Client: A loop methionine sits amid the binding site on this target, D-alanine--poly(phosphoribitol) ligase subunit 2 from Pseudomonadota.

The target sequence is: MTDTKAQLRNYIQDNFIMGAAAAKFSDADSFMEHAILDSTGFLELITYLEESFGIAVGDEEMIPENLDSIDNLVAFIGRKRAA

The starting 77-residue minibinder is: SPNLSPEEQKADLKRISRAIYALWLRARRAKRRGERDSKAIAEVKRLIELFKRKKAEYGIKDVELPEQLLEFAKENP

A model of the two together, with the target as the first chain:
């Protein structure tokens, strides 16, 4: 659990953020607002979450409050694993 | 309602934007399965128009729909 945030930072940086810009991106920053992810990127992220954390993401759970920042992802994964 | 504070008006616009976001991803996920979610596509278009009307009524300039959501509506007539 304590390494979930680091894992998510690395995934986003490695797949969606180029170079030195990664040093400026915070855990609370919106992926949509910063143009980090488009719809393809969000769907790839969902696949990654399902495979890496063993959770299922339903259509009704594909909302910004769950998916649109590192902080939101950490909280969402925590809720899904506790269920 | 003309009784909403400016903060409540911005929250109303953001709530509509979040609803559009959810339907956008639902429609795109269906498309990856080879399906067209016509109800979600229609609802995205309706909500974009609602957002625009309320934004004009409220006179709010600093809450925008993300460009990607507007482009989706154009790409799915």
């Amino acid at each position: 659990m304590t390494d979930t945030k680091a894992q998510l930072r690395n995934y986003i940086q490695d797949n969606f953020i180029m170079g030195a810009a990664a040093a400026k991106f915070s855990d609370a920053d919106s992926f949509m607002e910063h143009a980090i992810l488009d719809s393809t990127g969000f769907l790839e992220l969902i696949t990654y979450l399902e495979e890496s954390f063993g959770i299922a993401v339903g259509d009704e759970e594909m909302i910004p409050e769950n998916l649109d920042s590192i902080d939101n992802l950490v909280a969402f994964i925590g809720r899904k694993r506790a269920a | 309602s003309p009784n909403l504070s400016p903060e409540e008006q911005k929250a109303d616009l953001k709530r509509i934007s979040r609803a559009i976001y959810a339907l956008w991803l639902r429609a795109r996920r269906a498309k990856r399965r080879g399906e067209r979610d016509s109800k979600a596509i229609a609802e995205v278009k309706r909500l974009i128009e609602l957002f625009k009307r309320k934004k004009a009524e409220y006179g709010i300039k600093d809450v925008e729909l993300p460009e990607q959501l507007l482009e989706f509506a154009k790409e799915n007539p």

How do they meet?

Consultant: Every structure and outcome here is predicted by computation, not measured. The binder's first helix lays Y21, L25 and R29 against that methionine, target M62, and W24 against target M32 and F42. Its third helix also reaches M32.

Client: Does A to T at binder position 22 weaken the interaction?

Consultant: No, it is predicted to tighten. Alanine only grazes target M62 and I63, whereas threonine hydrogen-bonds to the M62 backbone, probably helping anchor the first helix. This candidate becomes the current lead.

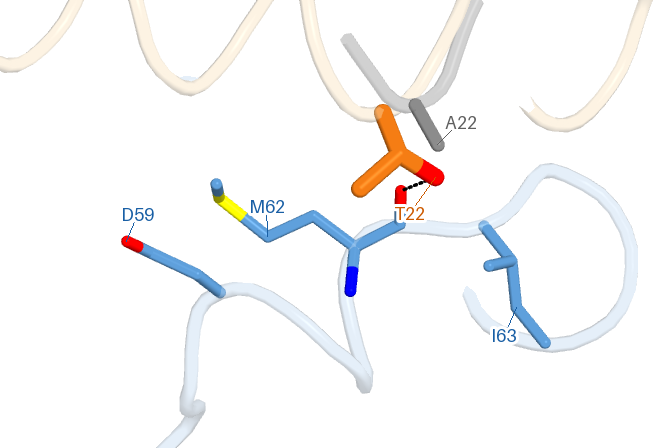
A to T at position 22, with the old side chain gray, the new one orange, and target D59, M62 and I63 blue. Only one of the repeated predictions is pictured each time, with dashes for its possible hydrogen bonds; the text counts only contacts that most of the models share.

Client: How does T to S at position 22, with Q to I at 68, rank against the current lead?

Consultant: Below it in predicted binding. Serine loses the hydrogen bond to target M62. In the third helix, isoleucine still touches target M32 and D38, but its hydrocarbon side chain cannot reproduce glutamine's bond to the L37 backbone.

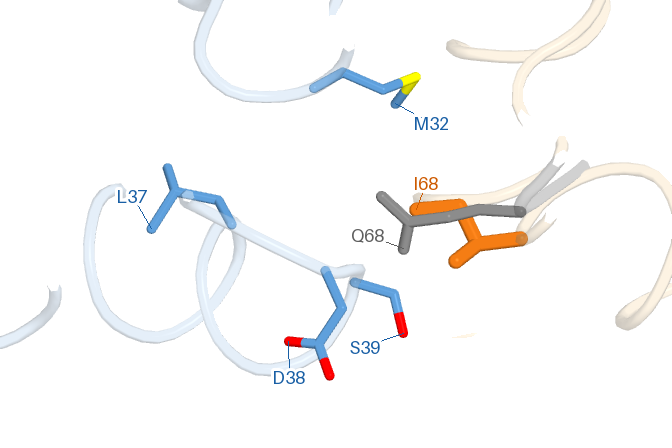
Q to I at position 68, near target M32, L37 and D38.

Client: Would T to S at position 22 alone bind better or worse?

Consultant: About the same, as modelled. Serine merely brushes target D59, M62 and I63, so the backbone bond cannot fully explain threonine's advantage over alanine. This also points to position 68 as the previous candidate's likely problem. Threonine stays.

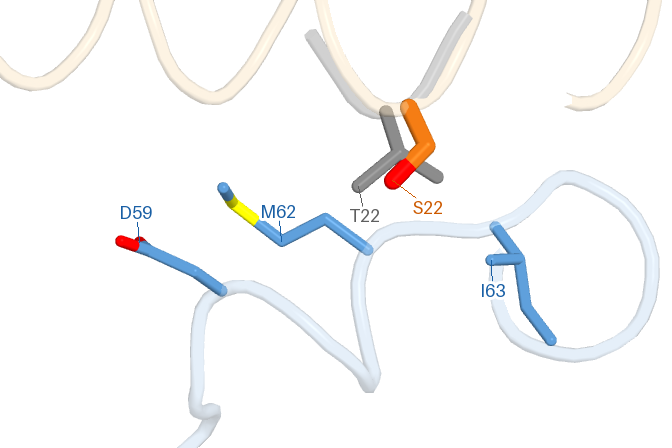
T to S at position 22, beside target D59, M62 and I63.

Client: Is W to Y at position 24, with R to S at 26, an improvement?

Consultant: No, it is a large predicted regression, with no reliable placement on the target. Binder W24 covers target M32, D38, S39 and F42, while binder R26 rests against target D59. Both replacements are smaller and may leave gaps, though their effects cannot be separated.

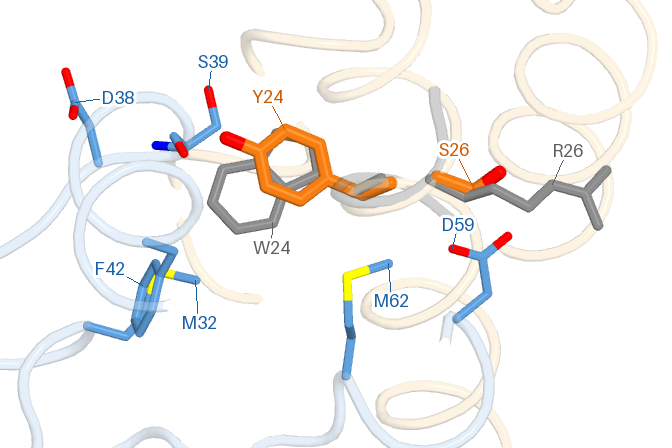
W to Y at 24 and R to S at 26, laid onto the earlier pose near target M32, F42 and D59.

Client: Is L to E at position 25 deleterious?

Consultant: Yes, severely so in the prediction, which settles on no clear arrangement. Leucine nestles against target S39, F42 and M62. Burying a charge in that largely oily patch probably costs too much.

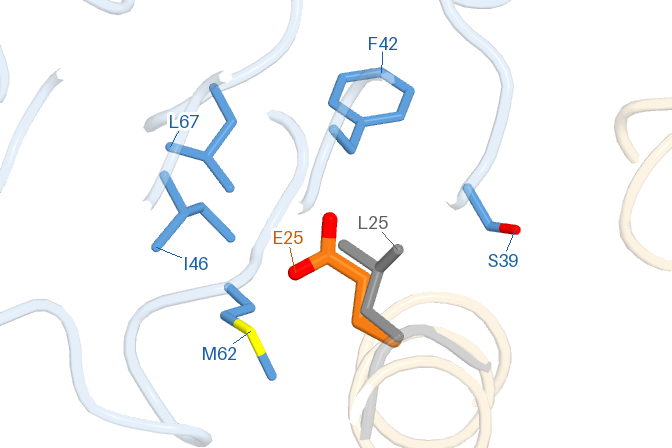
L to E at position 25, overlaid on the earlier pose beside target S39, F42 and M62.

Client: Which binds more tightly, the current lead or R to Y at position 18 with L to V at 69?

Consultant: The current lead, by a wide predicted margin. Its R18 touches target I63 and forms a salt bridge with E65, while its L69 skims target M32. Tyrosine removes the charge and valine shortens the reach, but the candidate's placement is too uncertain to show what matters.

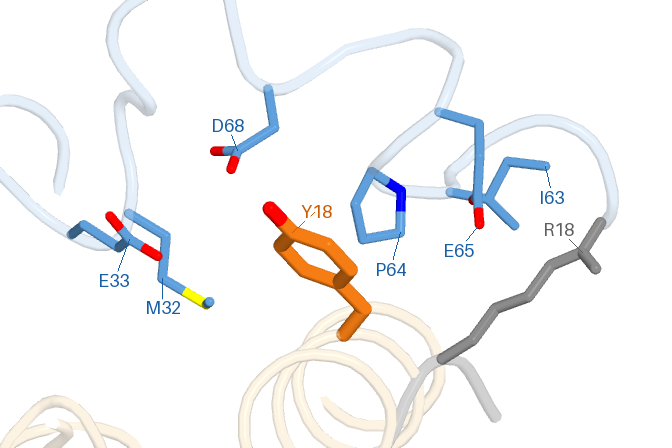
R to Y at position 18, near target I63, P64 and E65.

Client: Does L to F at position 25 weaken the interaction?

Consultant: Yes, predicted binding falls sharply, and no dependable complex emerges. Phenylalanine is hydrophobic too, so shape seems to matter: its rigid ring may not fit where leucine meets target F42 and M62.

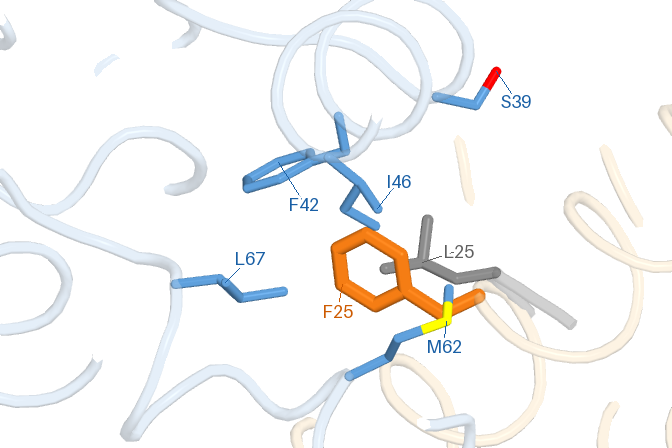
L to F at position 25, facing target F42, I46 and M62.

Client: Where does Y to I at position 21 rank?

Consultant: Far below the current lead in the predictions, without a convincing pose. Tyrosine spans target M32, F42, M62, I63 and P64. A short, branched side chain probably cannot cover that broad nonpolar surface.

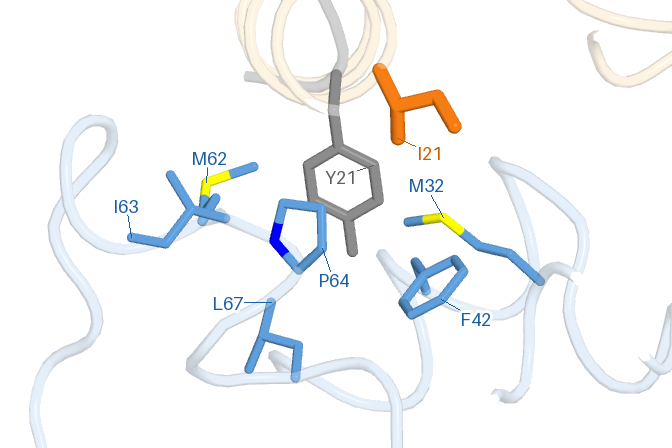
Y to I at position 21, among target M32, F42, M62 and P64.

Client: Would Y to W at position 21 bind better or worse?

Consultant: Neither; expected binding is about the same. Tryptophan keeps tyrosine's partners and adds target L67, while binder R18 picks up target P64. Either large aromatic seems to serve, and the extra contacts bring no clear benefit. Tyrosine stays.

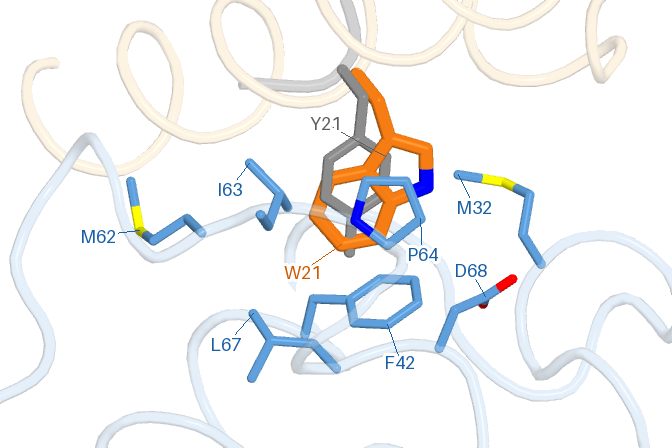
Y to W at position 21, with target F42, M62, P64 and L67.

Client: Does R to Y at position 18, with Q to Y at 68, improve binding?

Consultant: No, it is a predicted step backward. Binder Y18 lies against target M32 and P64 but loses the E65 salt bridge, while binder Y68 retains the bond to target L37. Elsewhere, binder Y21 and T22 lose their hold on target M62, and binder W24 leaves target M32, suggesting that the added rings disturb the central fit.

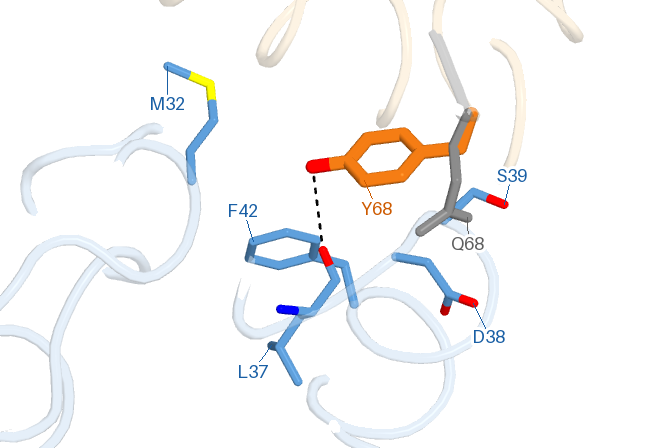
Q to Y at position 68 near target L37 and D38, with the old binder laid onto the new pose.

Client: Is L to P at position 25 harmful?

Consultant: Yes, it is predicted to be very harmful, leaving no trustworthy pose. Proline lacks the backbone hydrogen a helix needs, so it probably distorts the first helix besides removing leucine's packing against target F42 and M62.

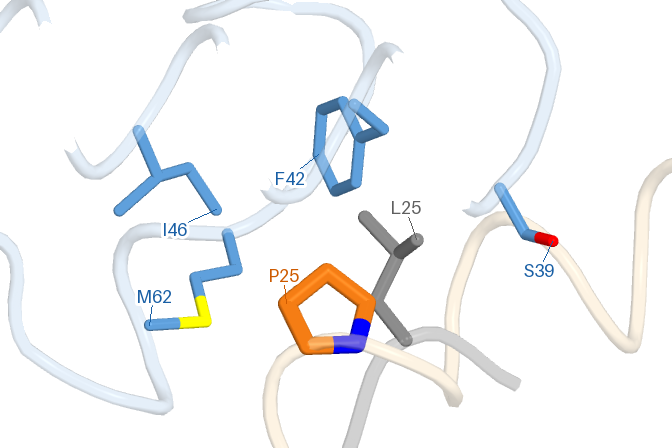
L to P at position 25, opposite target S39, F42 and M62.

Client: Compare R to E at position 28 plus L to F at 69 with the current lead: which binds more tightly?

Consultant: The candidate, by a large computed margin, so it becomes the current lead. Glutamate still touches target S39, without arginine's hydrogen bond, and phenylalanine settles against target M32, which leucine hardly reaches. Binder R29 gains a salt bridge to target E50, binder R18 shifts from target I63 to P64, and binder Q68 leaves target M32. Better coverage of that methionine may help, but neither mutation is tested alone.

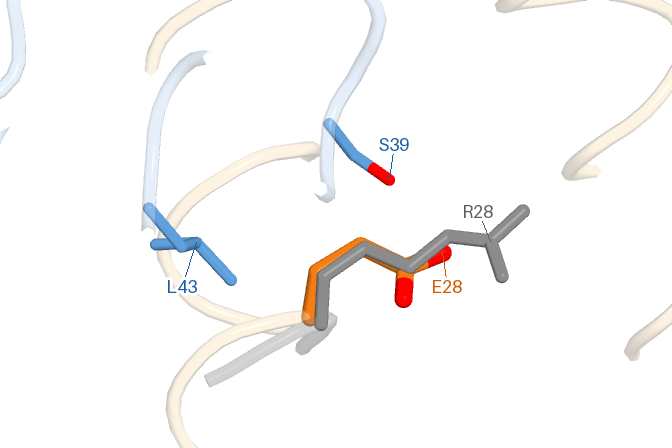
R to E at position 28, beside target S39 and L43.

Client: Does W to M at position 24, with R to K at 32, weaken the interaction?

Consultant: Yes, it is modelled as weaker. Methionine keeps only target S39, giving up M32, D38 and F42. Lysine retains target L43 but loses arginine's hydrogen bond to T40. Losing the broad ring, that bond or both could explain the decline.

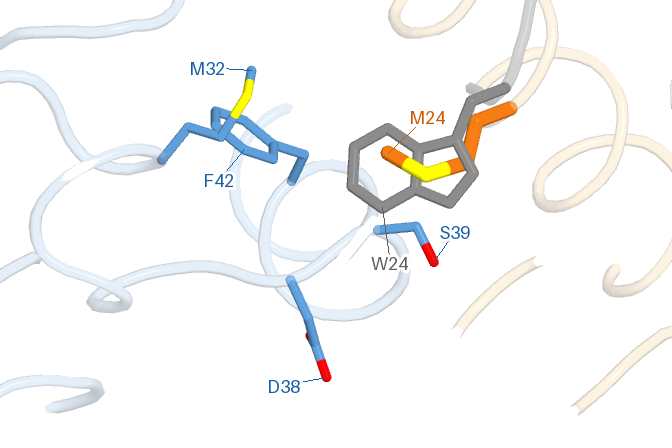
W to M at position 24, near target M32, D38, S39 and F42.

Client: How should E to W at position 28 be ranked?

Consultant: Below the current lead in expected binding. Both side chains touch target S39, so the bulky ring finds no new partner, and binder R18 loses target P64. This spot may suit a polar residue better.

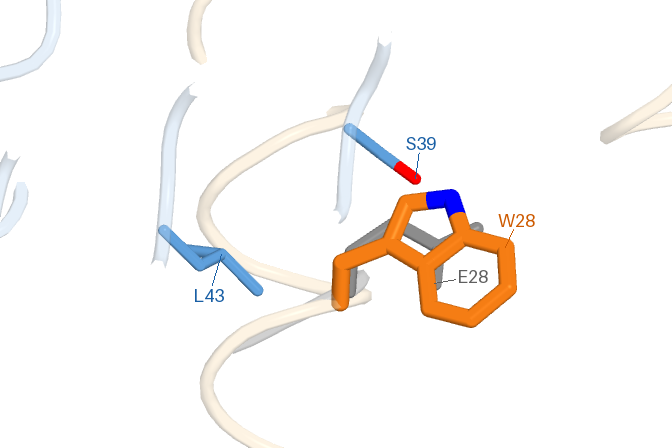
E to W at position 28, next to target S39 and L43.

Client: Would R to D at position 18 bind better or worse?

Consultant: Better, by prediction, making it the current lead. Aspartate keeps contact with target P64 but gives up the E65 salt bridge, which is evidently dispensable. Binder T22 now also presses against target M62. A shorter side chain may let the helix seat better, though the contacts do not explain why reversing the charge is favorable.

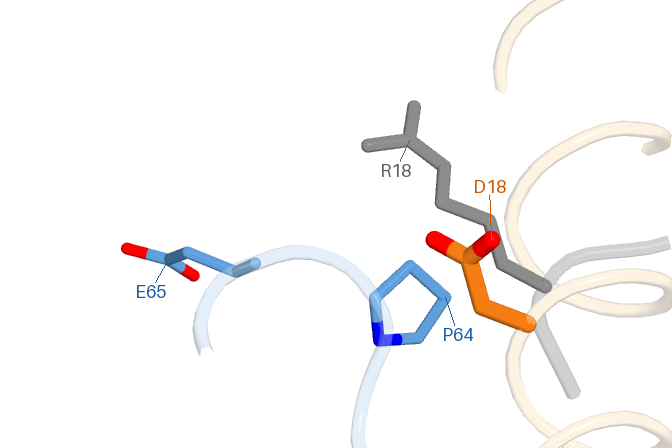
R to D at position 18, beside target P64 and E65.

Client: On this background, is T to S at position 22 an improvement?

Consultant: No, predicted binding worsens. Threonine both hydrogen-bonds to and leans against target M62, while serine bonds to the D59 backbone instead. The same mutation is neutral in the earlier setting, so threonine's methyl group may matter more once it can pack.

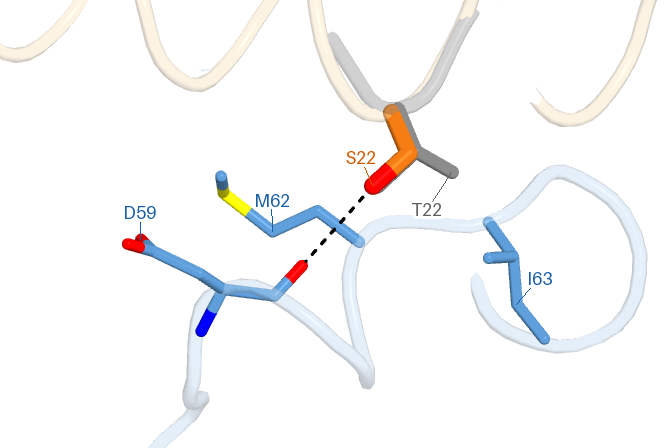
T to S at position 22, with target D59, M62 and I63.

Client: Is L to Y at position 25, with R to M at 26, deleterious?

Consultant: Yes, strongly, according to the prediction, and no credible pose results. Tyrosine may crowd target F42 and M62, as suspected for phenylalanine. Methionine also removes a positive charge beside target D59, with an unknown share in the loss.

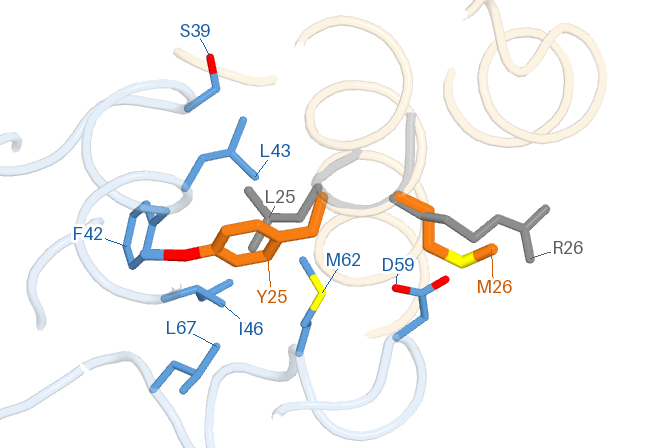
L to Y at 25 and R to M at 26, near target F42, D59 and M62.

Client: Which design is best overall?

Consultant: The one carrying R to D at 18, A to T at 22, R to E at 28 and L to F at 69. It is predicted to bind far better than the start, with a confidently modelled interface.

Its sequence is: SPNLSPEEQKADLKRISDAIYTLWLRAERAKRRGERDSKAIAEVKRLIELFKRKKAEYGIKDVELPEQFLEFAKENP

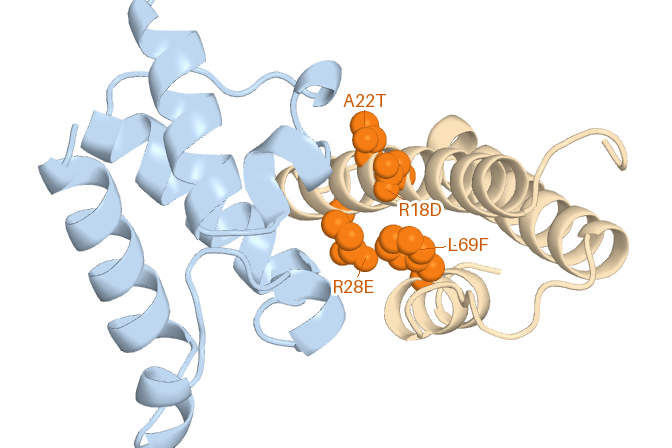
The whole final complex, with the target pale blue, the binder pale orange and side chains differing from the start as orange spheres.

Client: What does this target want from a binder?

Consultant: The predictions favor a helix fitted to target M32, F42 and M62, with a large aromatic at binder position 21, leucine at 25 and probably tryptophan at 24. Around that core, binder T22, R29 and Q68 hydrogen-bond to the target backbone at M62, V57 and L37, respectively, and binder R26 and R29 meet the target's acidic D59. Aspartate is favored at 18, as is the pairing of glutamate at 28 with phenylalanine at 69. The predictions argue against glutamate, proline or aromatics at 25, isoleucine at 21, tryptophan at 28 and, in the final setting, serine at 22. Shrinking 24 or placing tyrosine at 18 also looks risky, though that evidence comes only from paired mutations.